# A helical minibinder against an Ignavibacteria endonuclease domain-containing protein

The surface covered by the binder lay along the C-terminal helix of an endonuclease domain-containing protein from an Ignavibacteria bacterium. Aromatic and aliphatic side chains formed a hydrophobic strip there, bordered by acidic residues and a loop containing glycines. Every structure and outcome described here came from computational prediction, and none was measured.

Target sequence: MRNPYEQIDMIKIARQMRKKMTPAERKLWERLRGRRLGGFKFLRQHVVRDSIADFYCHELRLIIEVDGEAHQSPIQQERDDERDFQLAAHGYCTVRVSNADVLTDLDAVCERLLDLIYAEIDHLL

Starting binder, 68 residues: MREFLEFLARILRFLSEILEESRGRSRRTQRILQIIEKMLGIVDSESLDHRQIEIILAFIQHVLRELE

Folding the sequences together gives this model.
């Protein structure tokens, strides 16, 4: 059983991160807020199990990560894959979008996300 | 609950008809129609849980916005 003080610390950290969104996160948030993407409610910097998701939709168990790691090593990619696999074992779906794509081609990012939302709806029905 | 499910089915059929009349040629419209058909199957079977109802309601709102 987790220490309650650890849960409190994670909540405080998430609140502070919500105050300091990156430019890419701010641009994407404007397209997600108010149920603007697919009619679903997204939360920003939300605690999911042992981590903080950039954006989270509880209705779909969908996590969206804005990844500024376009030049990451294969070892770091393998660690991300392992984390995503562990979350999937608990019913979560993780989608990663590049920071650069959000800043330069936000419409294409949103189209891809909407297609993935439709696929997730189809899976959950 | 049965009356509510019949209401959802009526809305979903109405939206499907509107989308088909608008000549749903886009890939997006065809995908929406496929999802509506699957939702109707679940609503008619009356095997919905609360999460599925929330998904259907959110999707209806989305489709209405697409029609604007």
């Amino acid at each position: 059983m987790r220490n309650p003080y650890e849960q409190i610390d994670m909540i405080k950290i998430a609140r502070q991160m919500r105050k300091k969104m990156t430019p890419a996160e701010r641009k994407l948030w404007e397209r997600l807020r108010g149920r603007r993407l697919g009619g679903f409610k997204f939360l920003r910097q939300h605690v999911v199990r042992d981590s903080i998701a950039d954006f989270y939709c509880h209705e779909l168990r969908l996590i969206i990560e804005v990844d500024g790691e376009a030049h990451q090593s294969p070892i770091q990619q393998e660690r991300d894959d392992e984390r995503d696999f562990q979350l999937a074992a608990h019913g979560y779906c993780t989608v990663r979008v590049s920071n650069a794509d959000v800043l330069t081609d936000l419409d294409a990012v949103c189209e891809r996300l909407l297609d993935l939302i439709y696929a997730e709806i189809d899976h959950l029905l | 609950m049965r009356e509510f499910l019949e209401f959802l089915a009526r809305i979903l059929r109405f939206l499907s008809e509107i989308l088909e009349e608008s000549r749903g040629r886009s890939r997006r419209t065809q995908r929406i129609l496929q999802i509506i058909e699957k939702m109707l199957g679940i609503v008619d079977s009356e095997s919905l849980d609360h999460r599925q109802i929330e998904i259907i309601l959110a999707f209806i709102q989305h489709v209405l916005r697409e029609l604007e």

The binder met this surface with its second and third helices. Helix 2 ran along target Tyr118 and Leu125 and formed salt bridges to target Glu111, Asp115 and Asp122, while helix 3 covered target Phe40, Ile121 and Leu124. Each mutant was made from, and compared with, the working design, meaning the best sequence up to that point.

## Around target Tyr118

Ile32Asp, in binder helix 2, ranked lower than the starting design. The isoleucine had rested against target Tyr118, and with aspartate the model could not place the binder reliably. A carboxylate is costly to remove from water, which probably made it a poor partner for the ring.

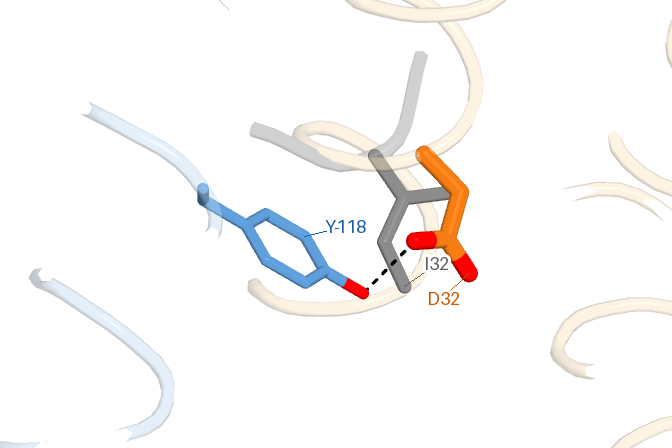
Binder replacement Ile32Asp, with the old side chain in gray, the new one in orange and target Tyr118 in blue. Throughout, dashed lines are the polar contacts of just the one model drawn; the description keeps to bonds found in a majority of the models.

His62Tyr, in helix 3, made binding less likely, by the model. The histidine had touched target Gly38, Leu114 and Tyr118 and hydrogen-bonded to Tyr118, whereas the mutant had no dependable binding geometry. The larger ring may have lacked room beside the target loop.

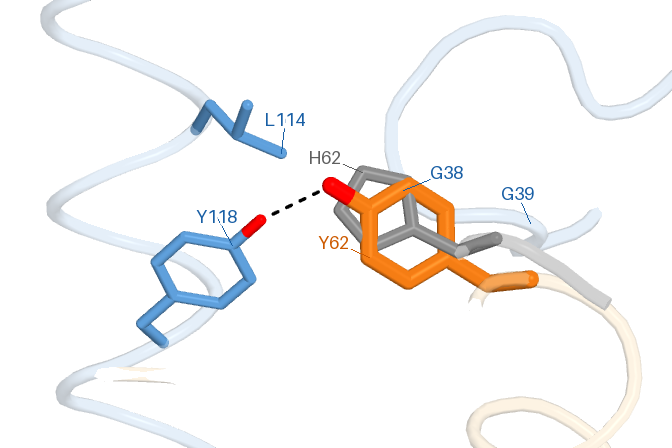
Binder His62Tyr with target Gly38, Gly39, Leu114 and Tyr118.

The Ile35Tyr mutant ranked lower. Binder Ile35 had leaned on target Tyr118 from helix 2, and tyrosine left the complex uncertain. Although aromatic rings can stack well, this site plausibly suited a more compact side chain.

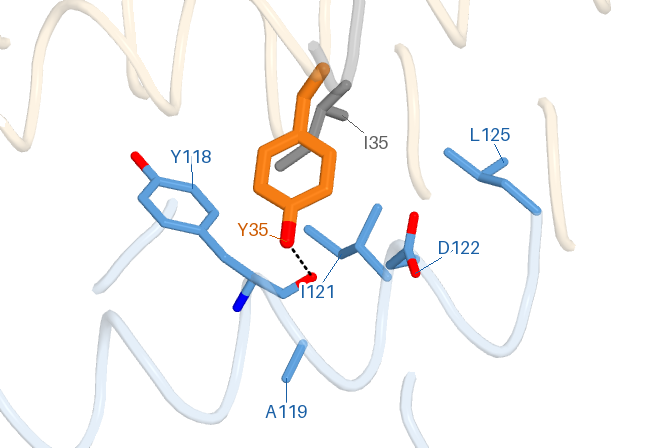
Binder Ile35Tyr among target Tyr118, Ala119, Ile121, Asp122 and Leu125.

Combining Ile35His with Ile42Val lowered the ranking. These helix 2 isoleucines had met target Tyr118 and Leu125, respectively, and no convincing arrangement emerged without them. Either the polar ring or the shorter valine could have spoiled the hydrophobic fit.

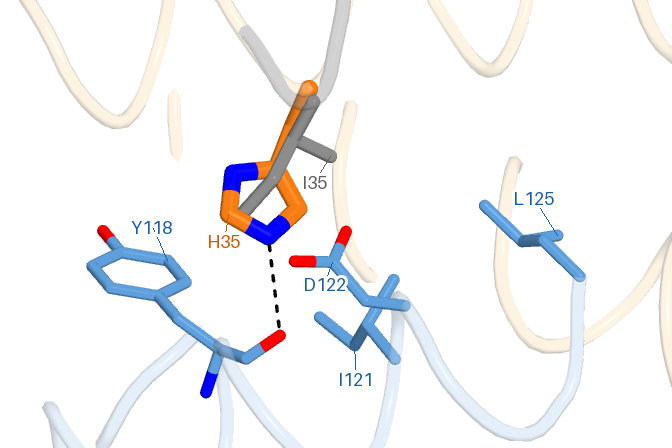
Binder Ile35His beside target Tyr118, Ile121, Asp122 and Leu125.

## Along the target's C-terminal helix

With Met39Trp and Ile55Val together, the design was less likely to bind, by the model. Binder Met39, in helix 2, had contacted target Leu125, while binder Ile55, in helix 3, had sat among target Phe40, Ile121 and Leu124. The mutant's placement was unreliable, and the effect of added bulk at one site could not be separated from that of lost bulk at the other.

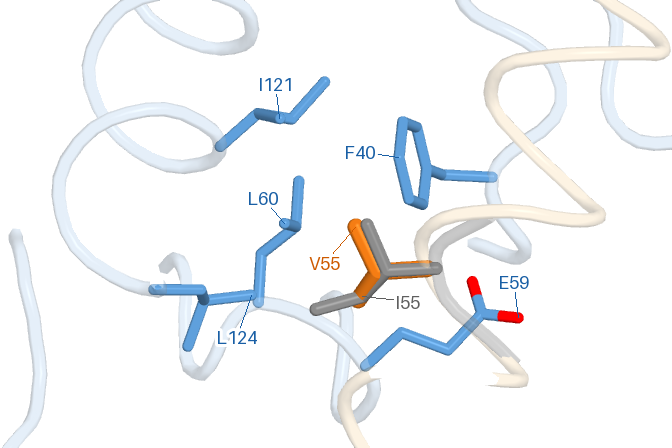
Binder Ile55Val with target Phe40, Glu59, Leu60, Ile121 and Leu124.

Arg31Gln plus Ile35Val ranked below the working design. Both original helix 2 side chains had lain against target Tyr118, and the model settled on no clear complex once they were shortened. Reduced cover of the ring was a possible cause, though neither replacement was tested alone.

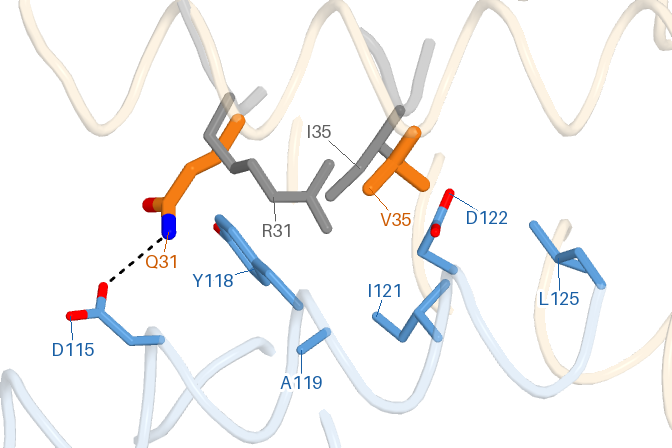
Binder Arg31Gln and Ile35Val near target Asp115, Tyr118, Ile121 and Asp122.

Met39Leu ranked lower, so the starting sequence remained the working design. Methionine had reached target Leu125, but leucine gave no trustworthy placement. Since both are hydrophobic, methionine's length or flexibility may have mattered.

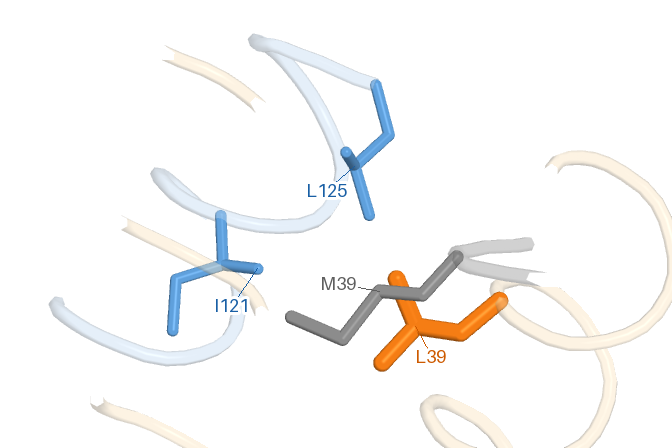
Binder Met39Leu next to target Ile121 and Leu125.

## The target's glycine loop and the adjoining hydrophobic patch

His62Gly made the design far more likely to bind, by the model, and was carried forward. The histidine's contacts with target Leu114 and Tyr118 disappeared, hydrogen bond included, and glycine only grazed target Gly38 and Gly39. Binder Gln52 also lost its hydrogen bond to the backbone of target Leu124, and binder Phe59 its contact with target Ile121. These losses did not explain the gain. One inference was that removing the side chain relieved crowding between helix 3 and the target loop, consistent with the tyrosine result.

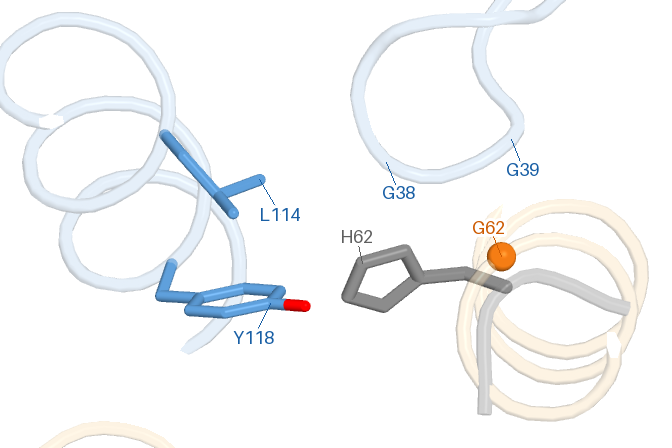
Binder His62Gly with target Gly38, Gly39, Leu114 and Tyr118.

Ile55Val with Arg65Ser ranked lower than the new working design. Valine kept the isoleucine's contacts with target Phe40 and Ile121 but lost target Leu60 and Leu124. Serine, late in helix 3, had no lasting partner where arginine had brushed target Gly34, Arg35 and Arg36. Binder Gln52 regained its hydrogen bond to the target backbone. An underfilled hydrophobic patch was a reasonable explanation, but the serine could also have contributed.

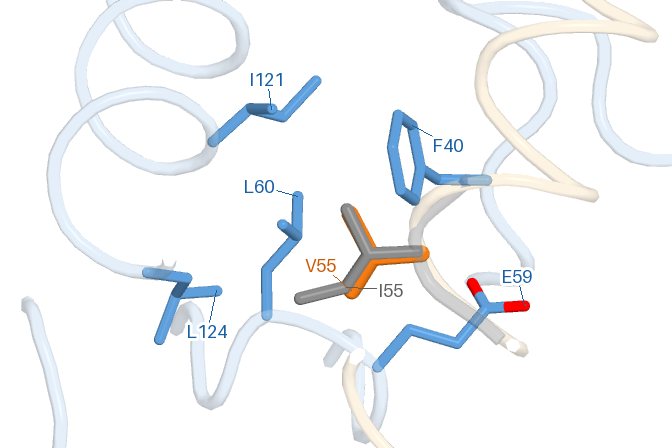
Binder Ile55Val among target Phe40, Glu59, Leu60, Ile121 and Leu124.

Met39Asp ranked far lower. The methionine's contact with target Leu125 gave way to a complex that could not be predicted with confidence. A short, charged side chain presumably offered neither the reach nor the nonpolar surface that suited this position.

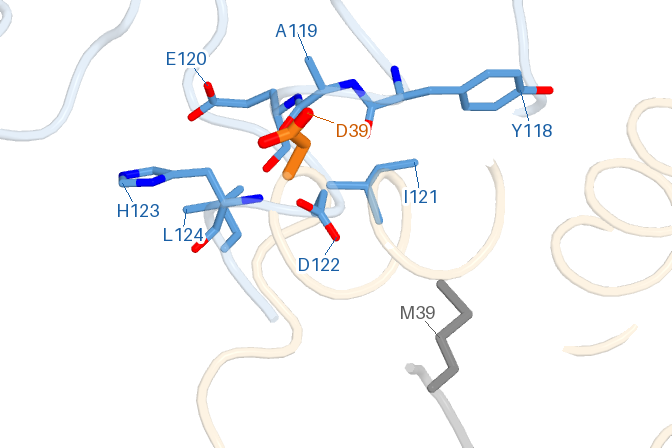
Binder Met39Asp, overlaid on the earlier design's pose, with target residues Tyr118 through Leu124.

By the model, the Ile55Phe mutant was far less likely to bind. The ring retained contacts with target Phe40, Leu60, Ile121 and Leu124 and added Leu125. Binder Arg28 gained a hydrogen bond to the backbone of target Glu111, and binder Arg31 gained contact with target Ala119 and a salt bridge to target Asp122. However, binder Ile42 left target Leu125, and binder Arg51 no longer rested on target Arg61 and Leu124. The bulky ring may have shifted the helices into a poorer fit despite the new contacts.

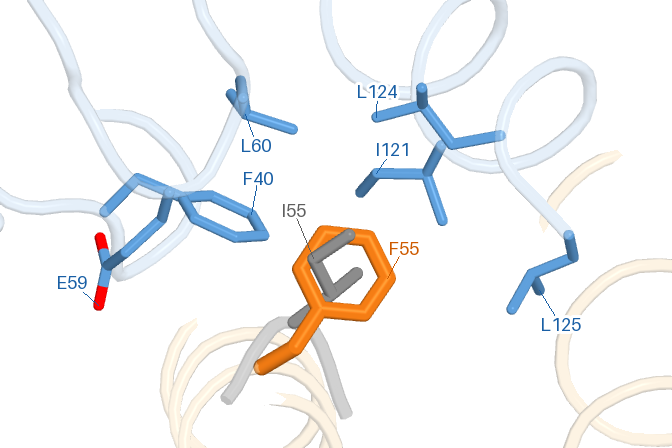
Binder Ile55Phe with target Phe40, Leu60, Ile121, Leu124 and Leu125.

Gly62Ser lowered the ranking. Where glycine had skimmed the loop, serine hydrogen-bonded to the backbone of target Gly38 and touched target Phe40. Binder Arg28, Arg31 and Phe59 gained contacts with target Glu111, Ala119 and Ile121, respectively, but binder Ile55 lost target Phe40 and Leu60, and binder Arg51 lost target Leu124. Even a small side chain here seemed to disturb the seating of helix 3.

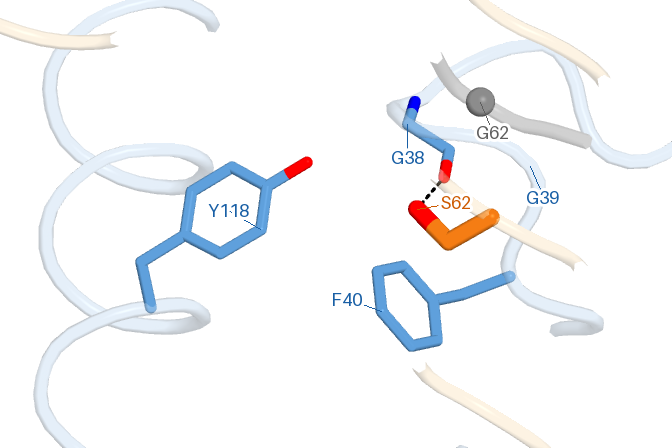
Binder Gly62Ser beside target Gly38, Gly39, Phe40 and Tyr118.

Arg65Lys left the ranking essentially unchanged and was not kept. Lysine exchanged the arginine's glancing loop contacts for a hydrogen bond to the backbone of target Gly34, while binder Arg51 stopped resting on target Arg61. Either long, basic side chain appeared acceptable at this edge.

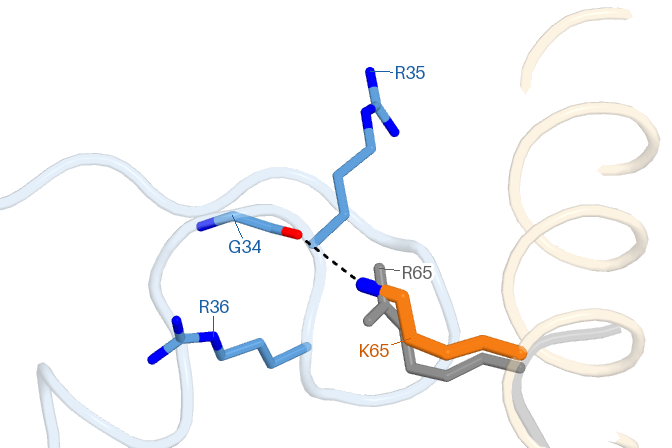
Binder Arg65Lys near target Gly34, Arg35 and Arg36.

## The rim near target Leu125 and the binder's outer surface

Gln52Tyr and Ala58Pro, both in helix 3, together ranked higher and entered the working design. Tyrosine lay against target Leu125, where glutamine had only brushed target Leu124 and Leu125. Proline kept the alanine's contact with target Phe40 and added target Glu59. Elsewhere, binder Arg28 hydrogen-bonded to the backbone of target Glu111, binder Ile35 reached target Ile121, and binder Arg31 moved from target Tyr118 to Ala119. Binder Arg51 lost its packing against target Arg61 and Leu124. Better nonpolar coverage may have helped, and proline, which often bends helices, may have adjusted the fit, but neither replacement could be credited alone.

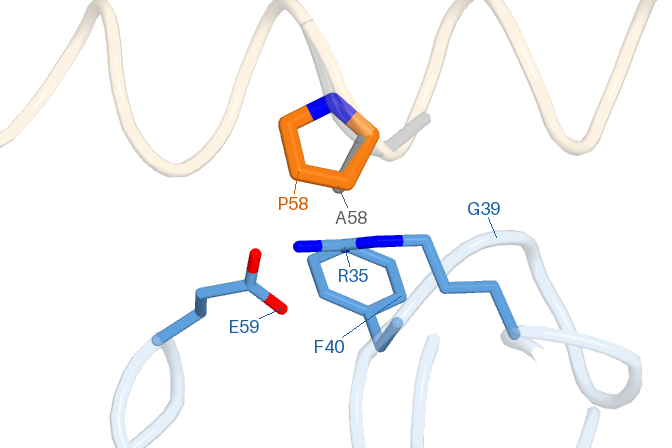
Binder Ala58Pro with target Arg35, Gly39, Phe40 and Glu59.

Glu17Arg, in helix 1, was more likely to bind, by the model, and was retained. Neither side chain had a persistent contact with the target, so the interface offered no direct explanation. The charge reversal might have suited the acidic target surface at a distance, or affected the binder's own fold.

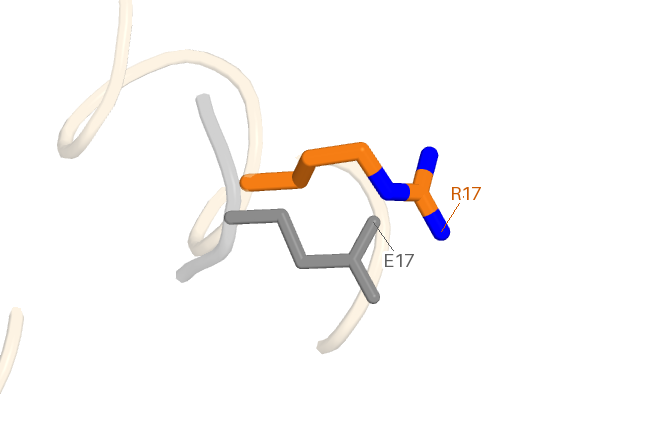
Binder Glu17Arg, with no target residue near enough to be drawn.

Met39Leu, repeated in this working design, ranked lower. Leucine touched target Leu125 as methionine had, and target Asp122 gained a salt bridge from binder Arg31 and a contact from binder Ile35. The contacts did not account for the drop, but the same outcome in two backgrounds suggested a preference for methionine's flexible, unbranched shape.

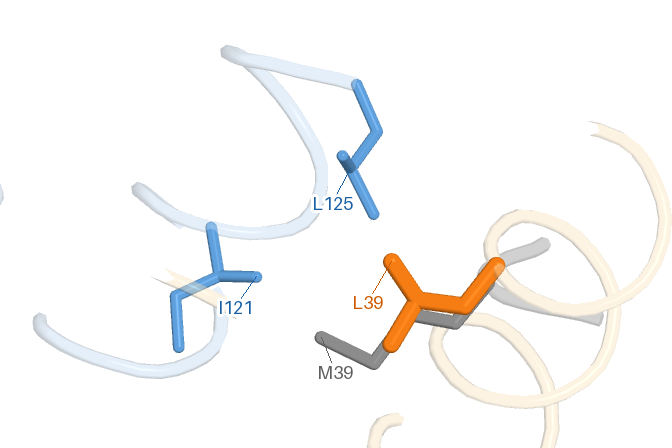
Binder Met39Leu beside target Ile121 and Leu125.

The Gln34Arg mutant ranked about level with the working design and was not adopted. Neither residue at this helix 2 position engaged the target steadily, although binder Ile35 gained contact with target Asp122. Added positive charge was evidently not an advantage everywhere.

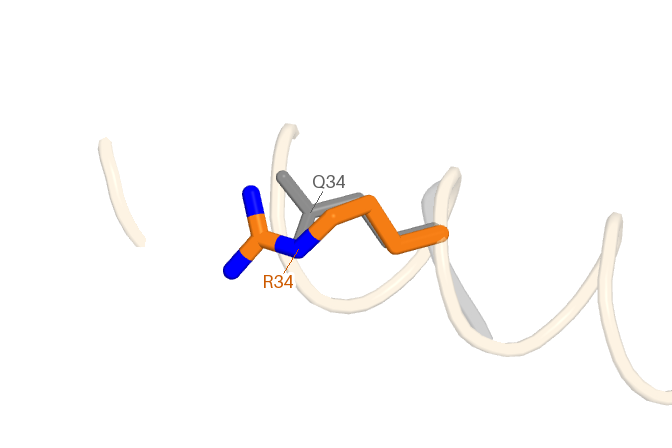
Binder Gln34Arg, with no target residue within drawing distance.

## The whole interface

The best design carried Glu17Arg, Gln52Tyr, Ala58Pro and His62Gly. By the model, it was far more likely to bind than the starting sequence, and its interface was predicted with confidence.

Final binder: MREFLEFLARILRFLSRILEESRGRSRRTQRILQIIEKMLGIVDSESLDHRYIEIILPFIQGVLRELE

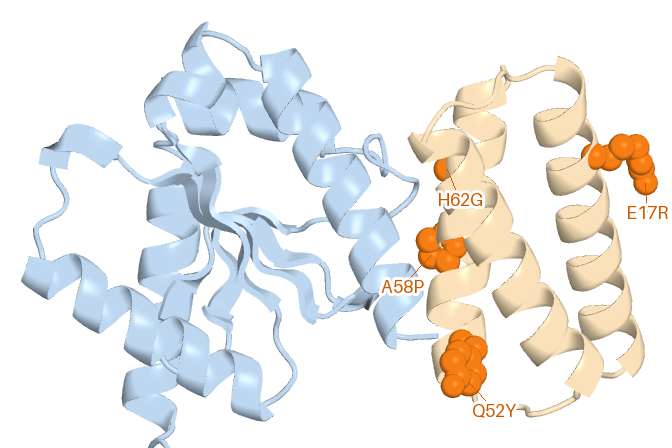
The final complex, with the target in pale blue, the binder in pale orange and side chains that differ from the start as orange spheres.

The predictions favored nonpolar cover for the target's C-terminal helix: binder Ile32, Ile35 and Phe59 on target Tyr118, binder Ile55 on target Ile121 and Leu124, and binder Met39 and Ile42 on target Leu125. Basic residues flanked this strip, with binder Arg28 pairing with target Glu111 and Asp115 and binder Lys38 with target Asp122, though neither was varied.

The largest predicted gain came from glycine at binder position 62, facing the target loop. The model also favored binder Tyr52 and Pro58 as a pair, and Arg17 away from the interface. On the binder, it disfavored aspartate at 32 or 39, leucine at 39, tyrosine at 35, phenylalanine at 55, and every side chain tested at 62. Overall, the predictions favored medium-sized hydrophobic side chains along the strip and clearance beside the loop, even at the cost of a hydrogen bond.